# A nanobody against HxsD, residue by residue

Our target is the His-Xaa-Ser system protein HxsD from Legionella: MSEEKKQDLRDWIEIINTSTYSLNAIKKVCYKFSSAFSVKLEKTDKEHVKVIFKFNEPITEAQLDLLKQRFHQELLDQDLREIVFKETEGVRNLILAHAFSKTTLIEPESSHD

We start from this nanobody: QVQLQESGGGLVQAGGSLRLSCAASGNISSINFMGWYRQAPGKERELVAGIMRGGLTLYADSVKGRFTISRDNAKNTVYLQMNSLKPEDTAVYYCAVEESSEGSDSEYYEYWGQGTQVTVSS

Here is the predicted structure of the unmutated complex.
Amino acid sequence: MSEEKKQDLRDWIEIINTSTYSLNAIKKVCYKFSSAFSVKLEKTDKEHVKVIFKFNEPITEAQLDLLKQRFHQELLDQDLREIVFKETEGVRNLILAHAFSKTTLIEPESSHD
Amino acid sequence: QVQLQESGGGLVQAGGSLRLSCAASGNISSINFMGWYRQAPGKERELVAGIMRGGLTLYADSVKGRFTISRDNAKNTVYLQMNSLKPEDTAVYYCAVEESSEGSDSEYYEYWGQGTQVTVSS
């Protein structure tokens, strides 16, 4: 079964509070989506970023609904990764210092499994 | 101008697995989307899983963690691995392929498979 359809291209716009998600997290998630879409970021004020997705092809409402769900899930996941990265920074810096040092006095990593 | 060949449906016990496949052939210029919809009796057709151009995958909440979509670009074939099947997954599953064939405009063609029955017994 086949069906010919025509549909106008449309923009998908998200307004994201940068006190909720870091600009770094927003950019990394947008980069993942840029494989499929043109993505533009605009700072709207000191606490908000507008993310504009421009579709190169028509997109159905069902596809858009799942895209929105995935985008917000990816934001949450990336924010968690950055929290974990920040909380382990001290141990990682000790590991790096040991790797570039000729001394053996640096303690083993203690905050990871 | 695109032909779809679906396979992999059938009857399975709850908790079991099935793998659906859909091969697109013919005069294919540019595929925007390959994926699967399903329709249970008395319900509206819903998008289950899909792959966008560039590899971005989409899943309905009801199947996340249980279903995995993948694509073989060389064969223009999409696969849906369905694990931990539930009676609620019982439906006719339709392969859908969307193709852009006219430059950068918004025109596209939507192709549908004939549908394959998936029945999950409790």

The site has two parts. The binder's CDR3 pairs with the target's N-terminal strand, while CDR1, CDR2 and framework residue L47 meet helices and loops around target F37, E57 and Q63. Numbering is sequential along each chain, not an antibody scheme.

Every structure and binding effect you will meet is computed, not measured. Each variant is built on, and compared with, the best so far, our working design.

## Along the strand and beside the helices

We begin with S to F at position 106 and Y to L at position 108. Binder S106 grazes target Q7, D8 and P58, while Y108 rests against target K5 and P58, sharing a backbone hydrogen bond with K5. Predicted binding is reduced. The complex cannot be placed reliably, so contacts offer no explanation.

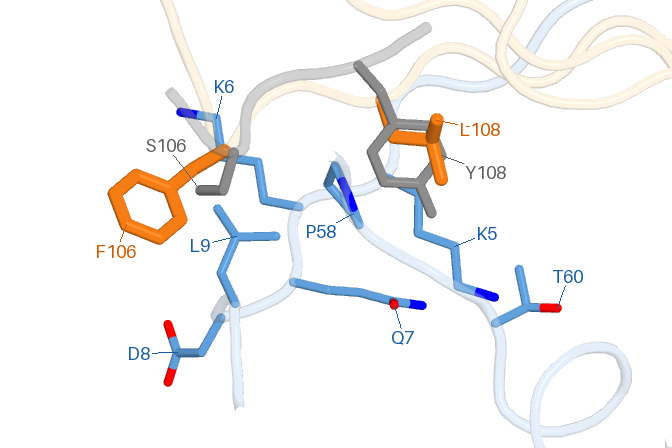
S to F at position 106 and Y to L at position 108 near target K5, Q7 and P58, with old side chains gray, new ones orange and target residues blue. Dashes in these pictures mark polar contacts in a single prediction; only those that persist from model to model count as bonds in the text.

Now we pair S to F at position 106 with Y to D at position 108, putting the same contacts in play. This variant is predicted to bind far worse, again with an uncertain pose. Only position 108 distinguishes the two variants, suggesting that a small acid suits it even less than leucine.

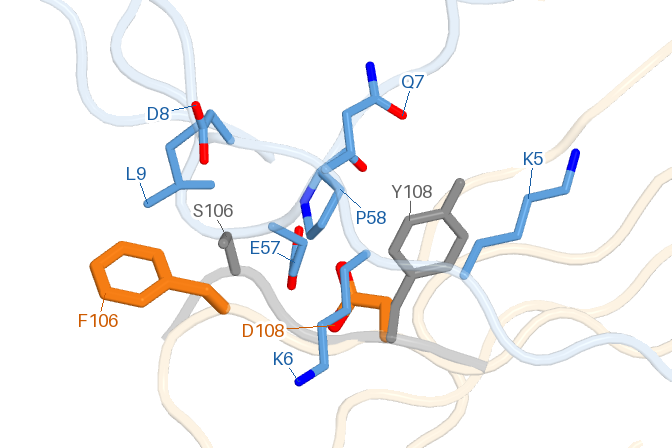
S to F at position 106 and Y to D at position 108, laid onto the earlier pose near target K5, D8 and P58.

Next come L to M at position 56 and Y to P at position 111. Binder L56 nestles among target F33, A36, F37, L67 and R70, and Y111 touches target S2. The pair reduces predicted binding. We have no dependable structure and cannot apportion the loss.

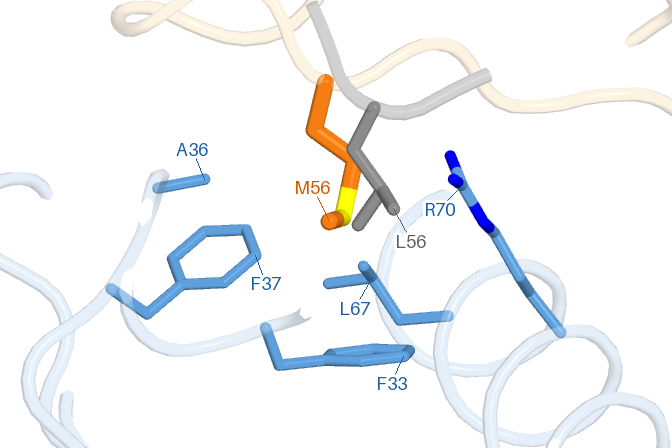
L to M at position 56, among target F33, F37 and L67.

What about Y to L at position 109, where the tyrosine lies against target E4? The variant is predicted to bind worse. Its placement is uncertain, leaving the cause open, and we still work from the starting sequence.

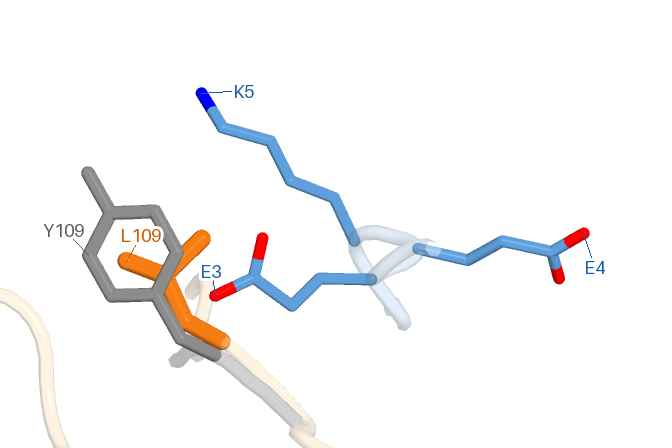
Y to L at position 109, beside target E3, E4 and K5.

## Around target E57 and Q63

Take R to W at position 53 with S to G at position 106. Binder R53 forms a salt bridge with target E57, while S106 only brushes the target around Q7. Predicted binding is improved, and both mutations enter the working design.

W53 lies against target A36, F37 and E57 and hydrogen-bonds to the A36 backbone. G106 gains a backbone hydrogen bond with target Q7, and binder S100 now hydrogen-bonds to target E57. The broad ring may repay the lost salt bridge, and flexible glycine may extend the strand pairing, but we cannot credit either alone.

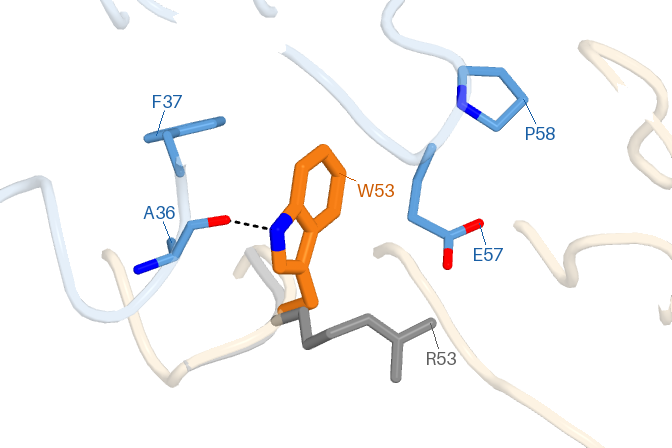
R to W at position 53, near target A36, F37 and E57.

We then try L to I at position 58 and E to T at position 107. Binder L58 contacts target Q63, L66 and L67, and E107 touches target K6. This variant is predicted to bind better, so we keep both. I58 has the same neighbours, while T107 settles against target E4. Removing an acid near E4 plausibly eases repulsion, though isoleucine's shape could also contribute.

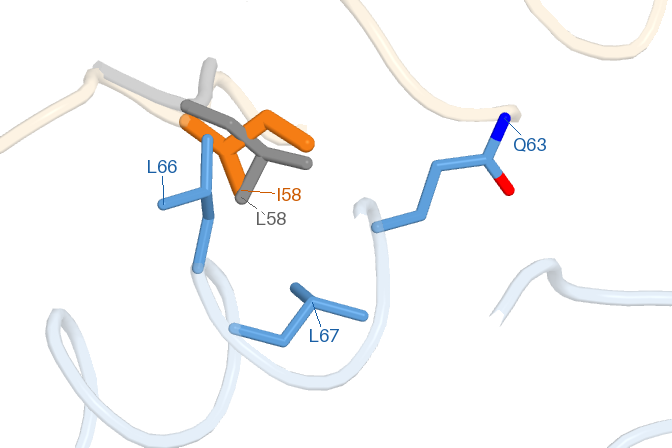
L to I at position 58, facing target Q63, L66 and L67.

In CDR1 we change N to K at position 32, where asparagine hardly reaches target E57 and P58. Predicted binding is improved, and the lysine stays. Binder K32 lies along both residues and hydrogen-bonds to the P58 backbone, probably thanks to its longer reach. Nearby, binder W53 replaces M52 against target I59.

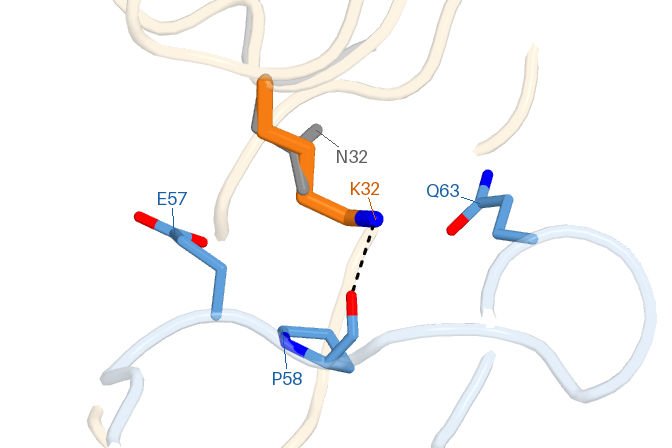
N to K at position 32, near target E57 and P58.

## CDR3 and its surroundings

Consider Y to P at position 108, replacing the residue that pairs with target K5 and leans on P58. Predicted binding is greatly reduced. Proline touches target K6 instead, and the backbone bond to K5 disappears, as does the one from binder G106 to target Q7. Lacking an amide hydrogen, proline probably disrupts the pairing, besides removing the aromatic ring.

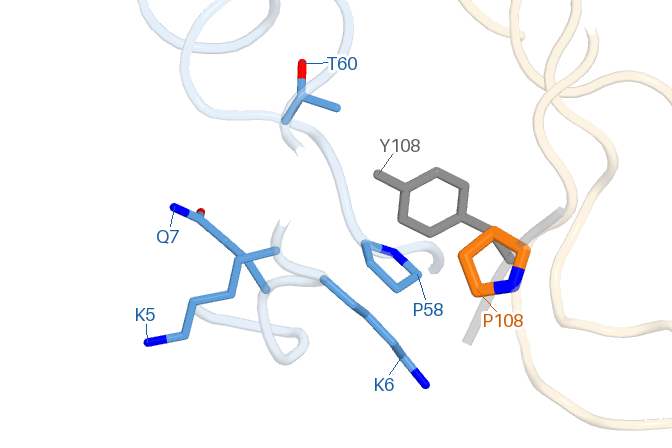
Y to P at position 108, near target K5, K6 and P58.

Here we combine M to V at position 34, in CDR1, with E to G at position 102, in CDR3. Neither original residue keeps contact with the target. Predicted binding is essentially unchanged. The replacements stay clear too, which probably explains it, and we keep neither.

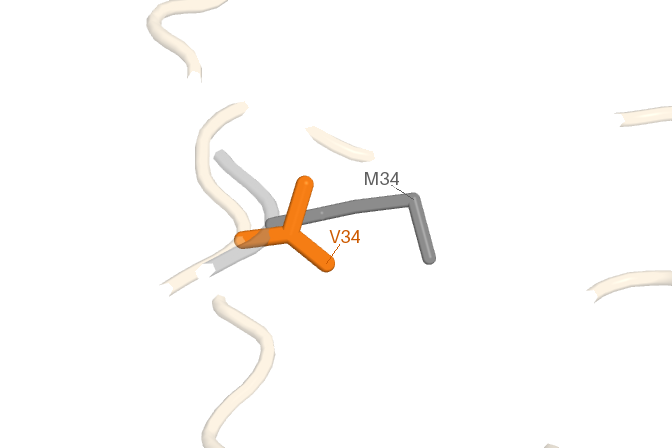
M to V at position 34, with no target residue close enough to draw.

And E to G at position 102 alone, still away from the interface? Predicted binding stays about level, and the working design stands. Glycine finds no partner either, so this side chain appears dispensable.

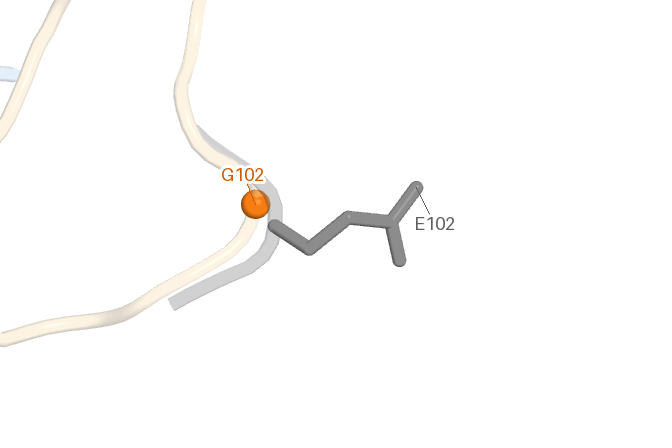
E to G at position 102, with no target residue in range.

Now try Y to P at position 111 alone, where tyrosine meets target S2. The variant is predicted to bind far worse. Proline makes no lasting contact, and farther along, binder G106 and T107 let go of target Q7 and E4. Position 111 sits between two backbone-paired residues, so proline may distort the whole stretch.

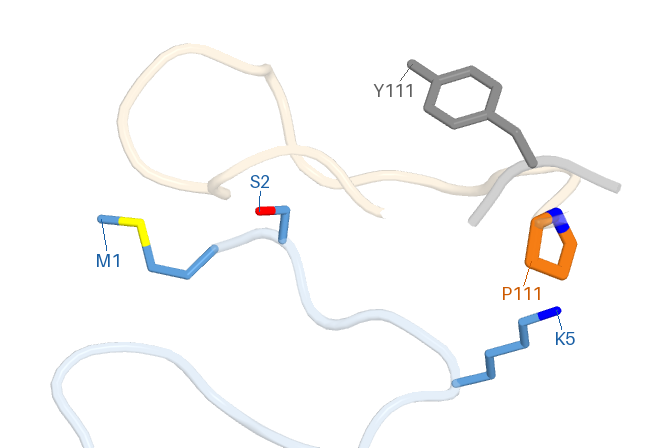
Y to P at position 111, beside target M1, S2 and K5.

With Y to R at position 108, we revisit the ring against target K5 and P58. Predicted binding is reduced. Arginine forms a salt bridge with target D8 and a hydrogen bond to the P58 backbone, but the binder loses its backbone bonds to target K5 and Q7. The new polar contacts apparently cannot replace that pairing and the ring's fit.

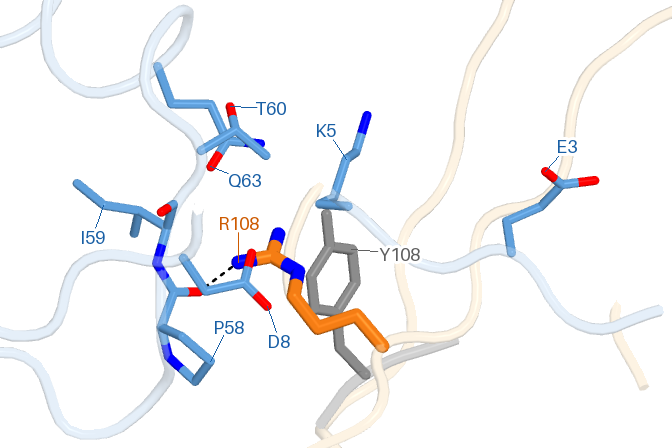
Y to R at position 108, near target K5, D8 and P58.

Our next variant joins M to V at position 34 with G to S at position 103, both without steady target contacts. We see no appreciable change in predicted binding and adopt neither. Both replacements remain off the target, and a new salt bridge from binder D105 to target K6 brings no evident net benefit.

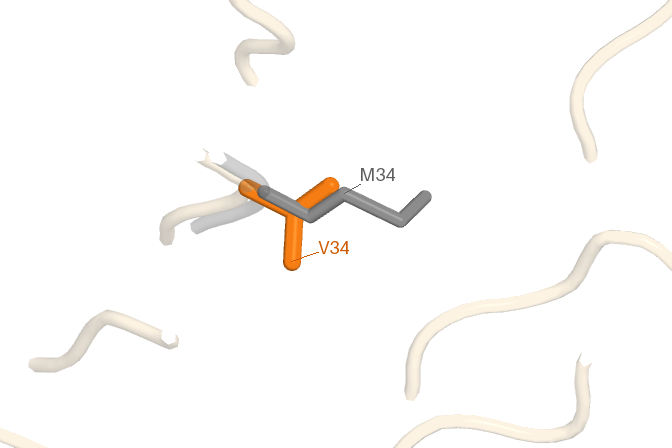
M to V at position 34, with no target residue nearby.

Then come S to V at position 104, which skims target L9, and Y to L at position 108, the partner of target K5 and P58. Predicted binding is sharply reduced. V104 has no lasting contact. L108 keeps the backbone bond to K5 and touches target Q7 and P58, but no longer rests against K5, and binder K32 loses its hold on P58. Backbone pairing alone may be insufficient here, although valine could share the blame.

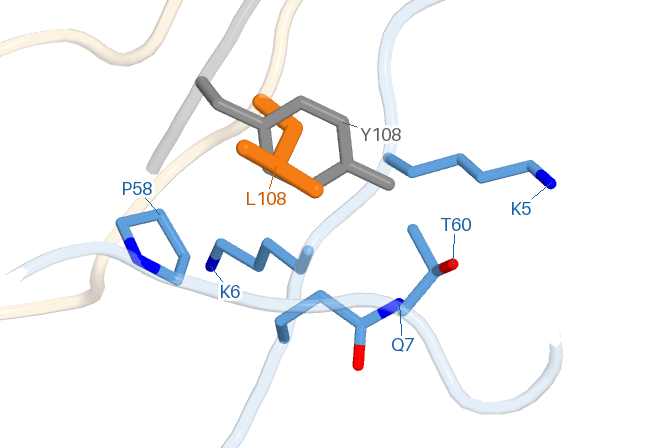
Y to L at position 108, near target K5, Q7 and P58.

## The patch around target F37

We turn to F to N at position 33 and W to Y at position 53. Binder F33 contacts target Q63, while W53 spans target A36, F37, E57 and I59. The variant is predicted to bind far worse, and no reliable pose emerges. Both mutations shrink hydrophobic side chains, a plausible cause, but their effects cannot be separated.

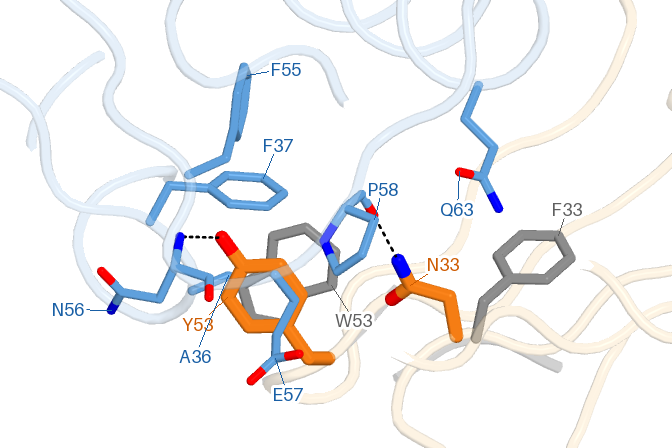
F to N at position 33 and W to Y at position 53, near target F37, E57 and Q63.

Now take L to I at position 56 and Y to R at position 109. Binder L56 sits among target F33, A36, F37 and L67, and Y109 touches target E4. Predicted binding is about unchanged, so neither is carried forward. I56 trades target L67 for R70, and R109 touches target S2. Isoleucine probably preserves the hydrophobic fit, though the mutations could offset each other.

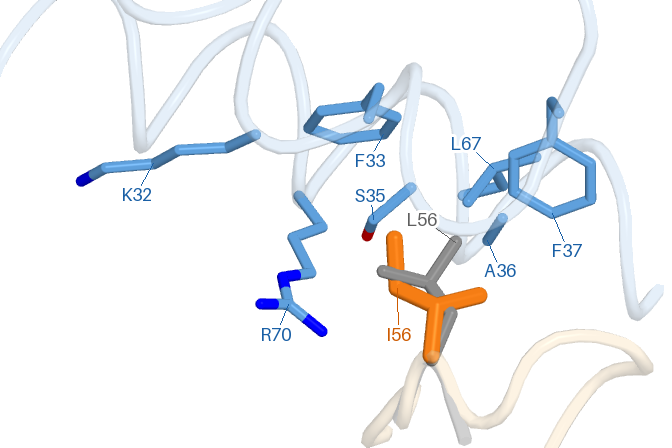
L to I at position 56, among target F33, A36, F37 and R70.

## The whole interface

The best design carries K32, W53, I58, G106 and T107, and is predicted to bind far better than the start, with a confidently modelled interface: QVQLQESGGGLVQAGGSLRLSCAASGNISSIKFMGWYRQAPGKERELVAGIMWGGLTIYADSVKGRFTISRDNAKNTVYLQMNSLKPEDTAVYYCAVEESSEGSDGTYYEYWGQGTQVTVSS

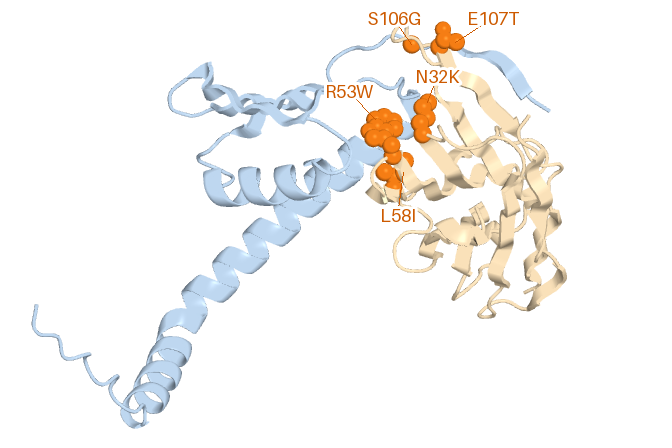
The final complex, with the target pale blue, the binder pale orange and side chains that differ from the start as orange spheres.

So what does this target want? Along its N-terminal strand, the predictions favor backbone pairing, with binder positions 106, 108, 110 and 112 meeting target Q7, K5, E3 and M1. They favor tyrosine at 108, where every variant replacing it fares worse. Glycine at 106 and neutral threonine at 107 also appear suitable, though each arrives with another mutation.

Across the helices and loops, the predictions favor large aromatics at binder positions 33 and 53 and branched hydrophobic residues at 56 and 58, again judging from paired mutations. Lysine at binder position 32, reaching target E57 and P58, improves predicted binding by itself.

The mutations tried at binder positions 34, 102 and 103 matter little. The predictions argue against leucine at 109, against trading Y108 for a charged residue, and strongly against proline at 108 or 111, within the paired strand.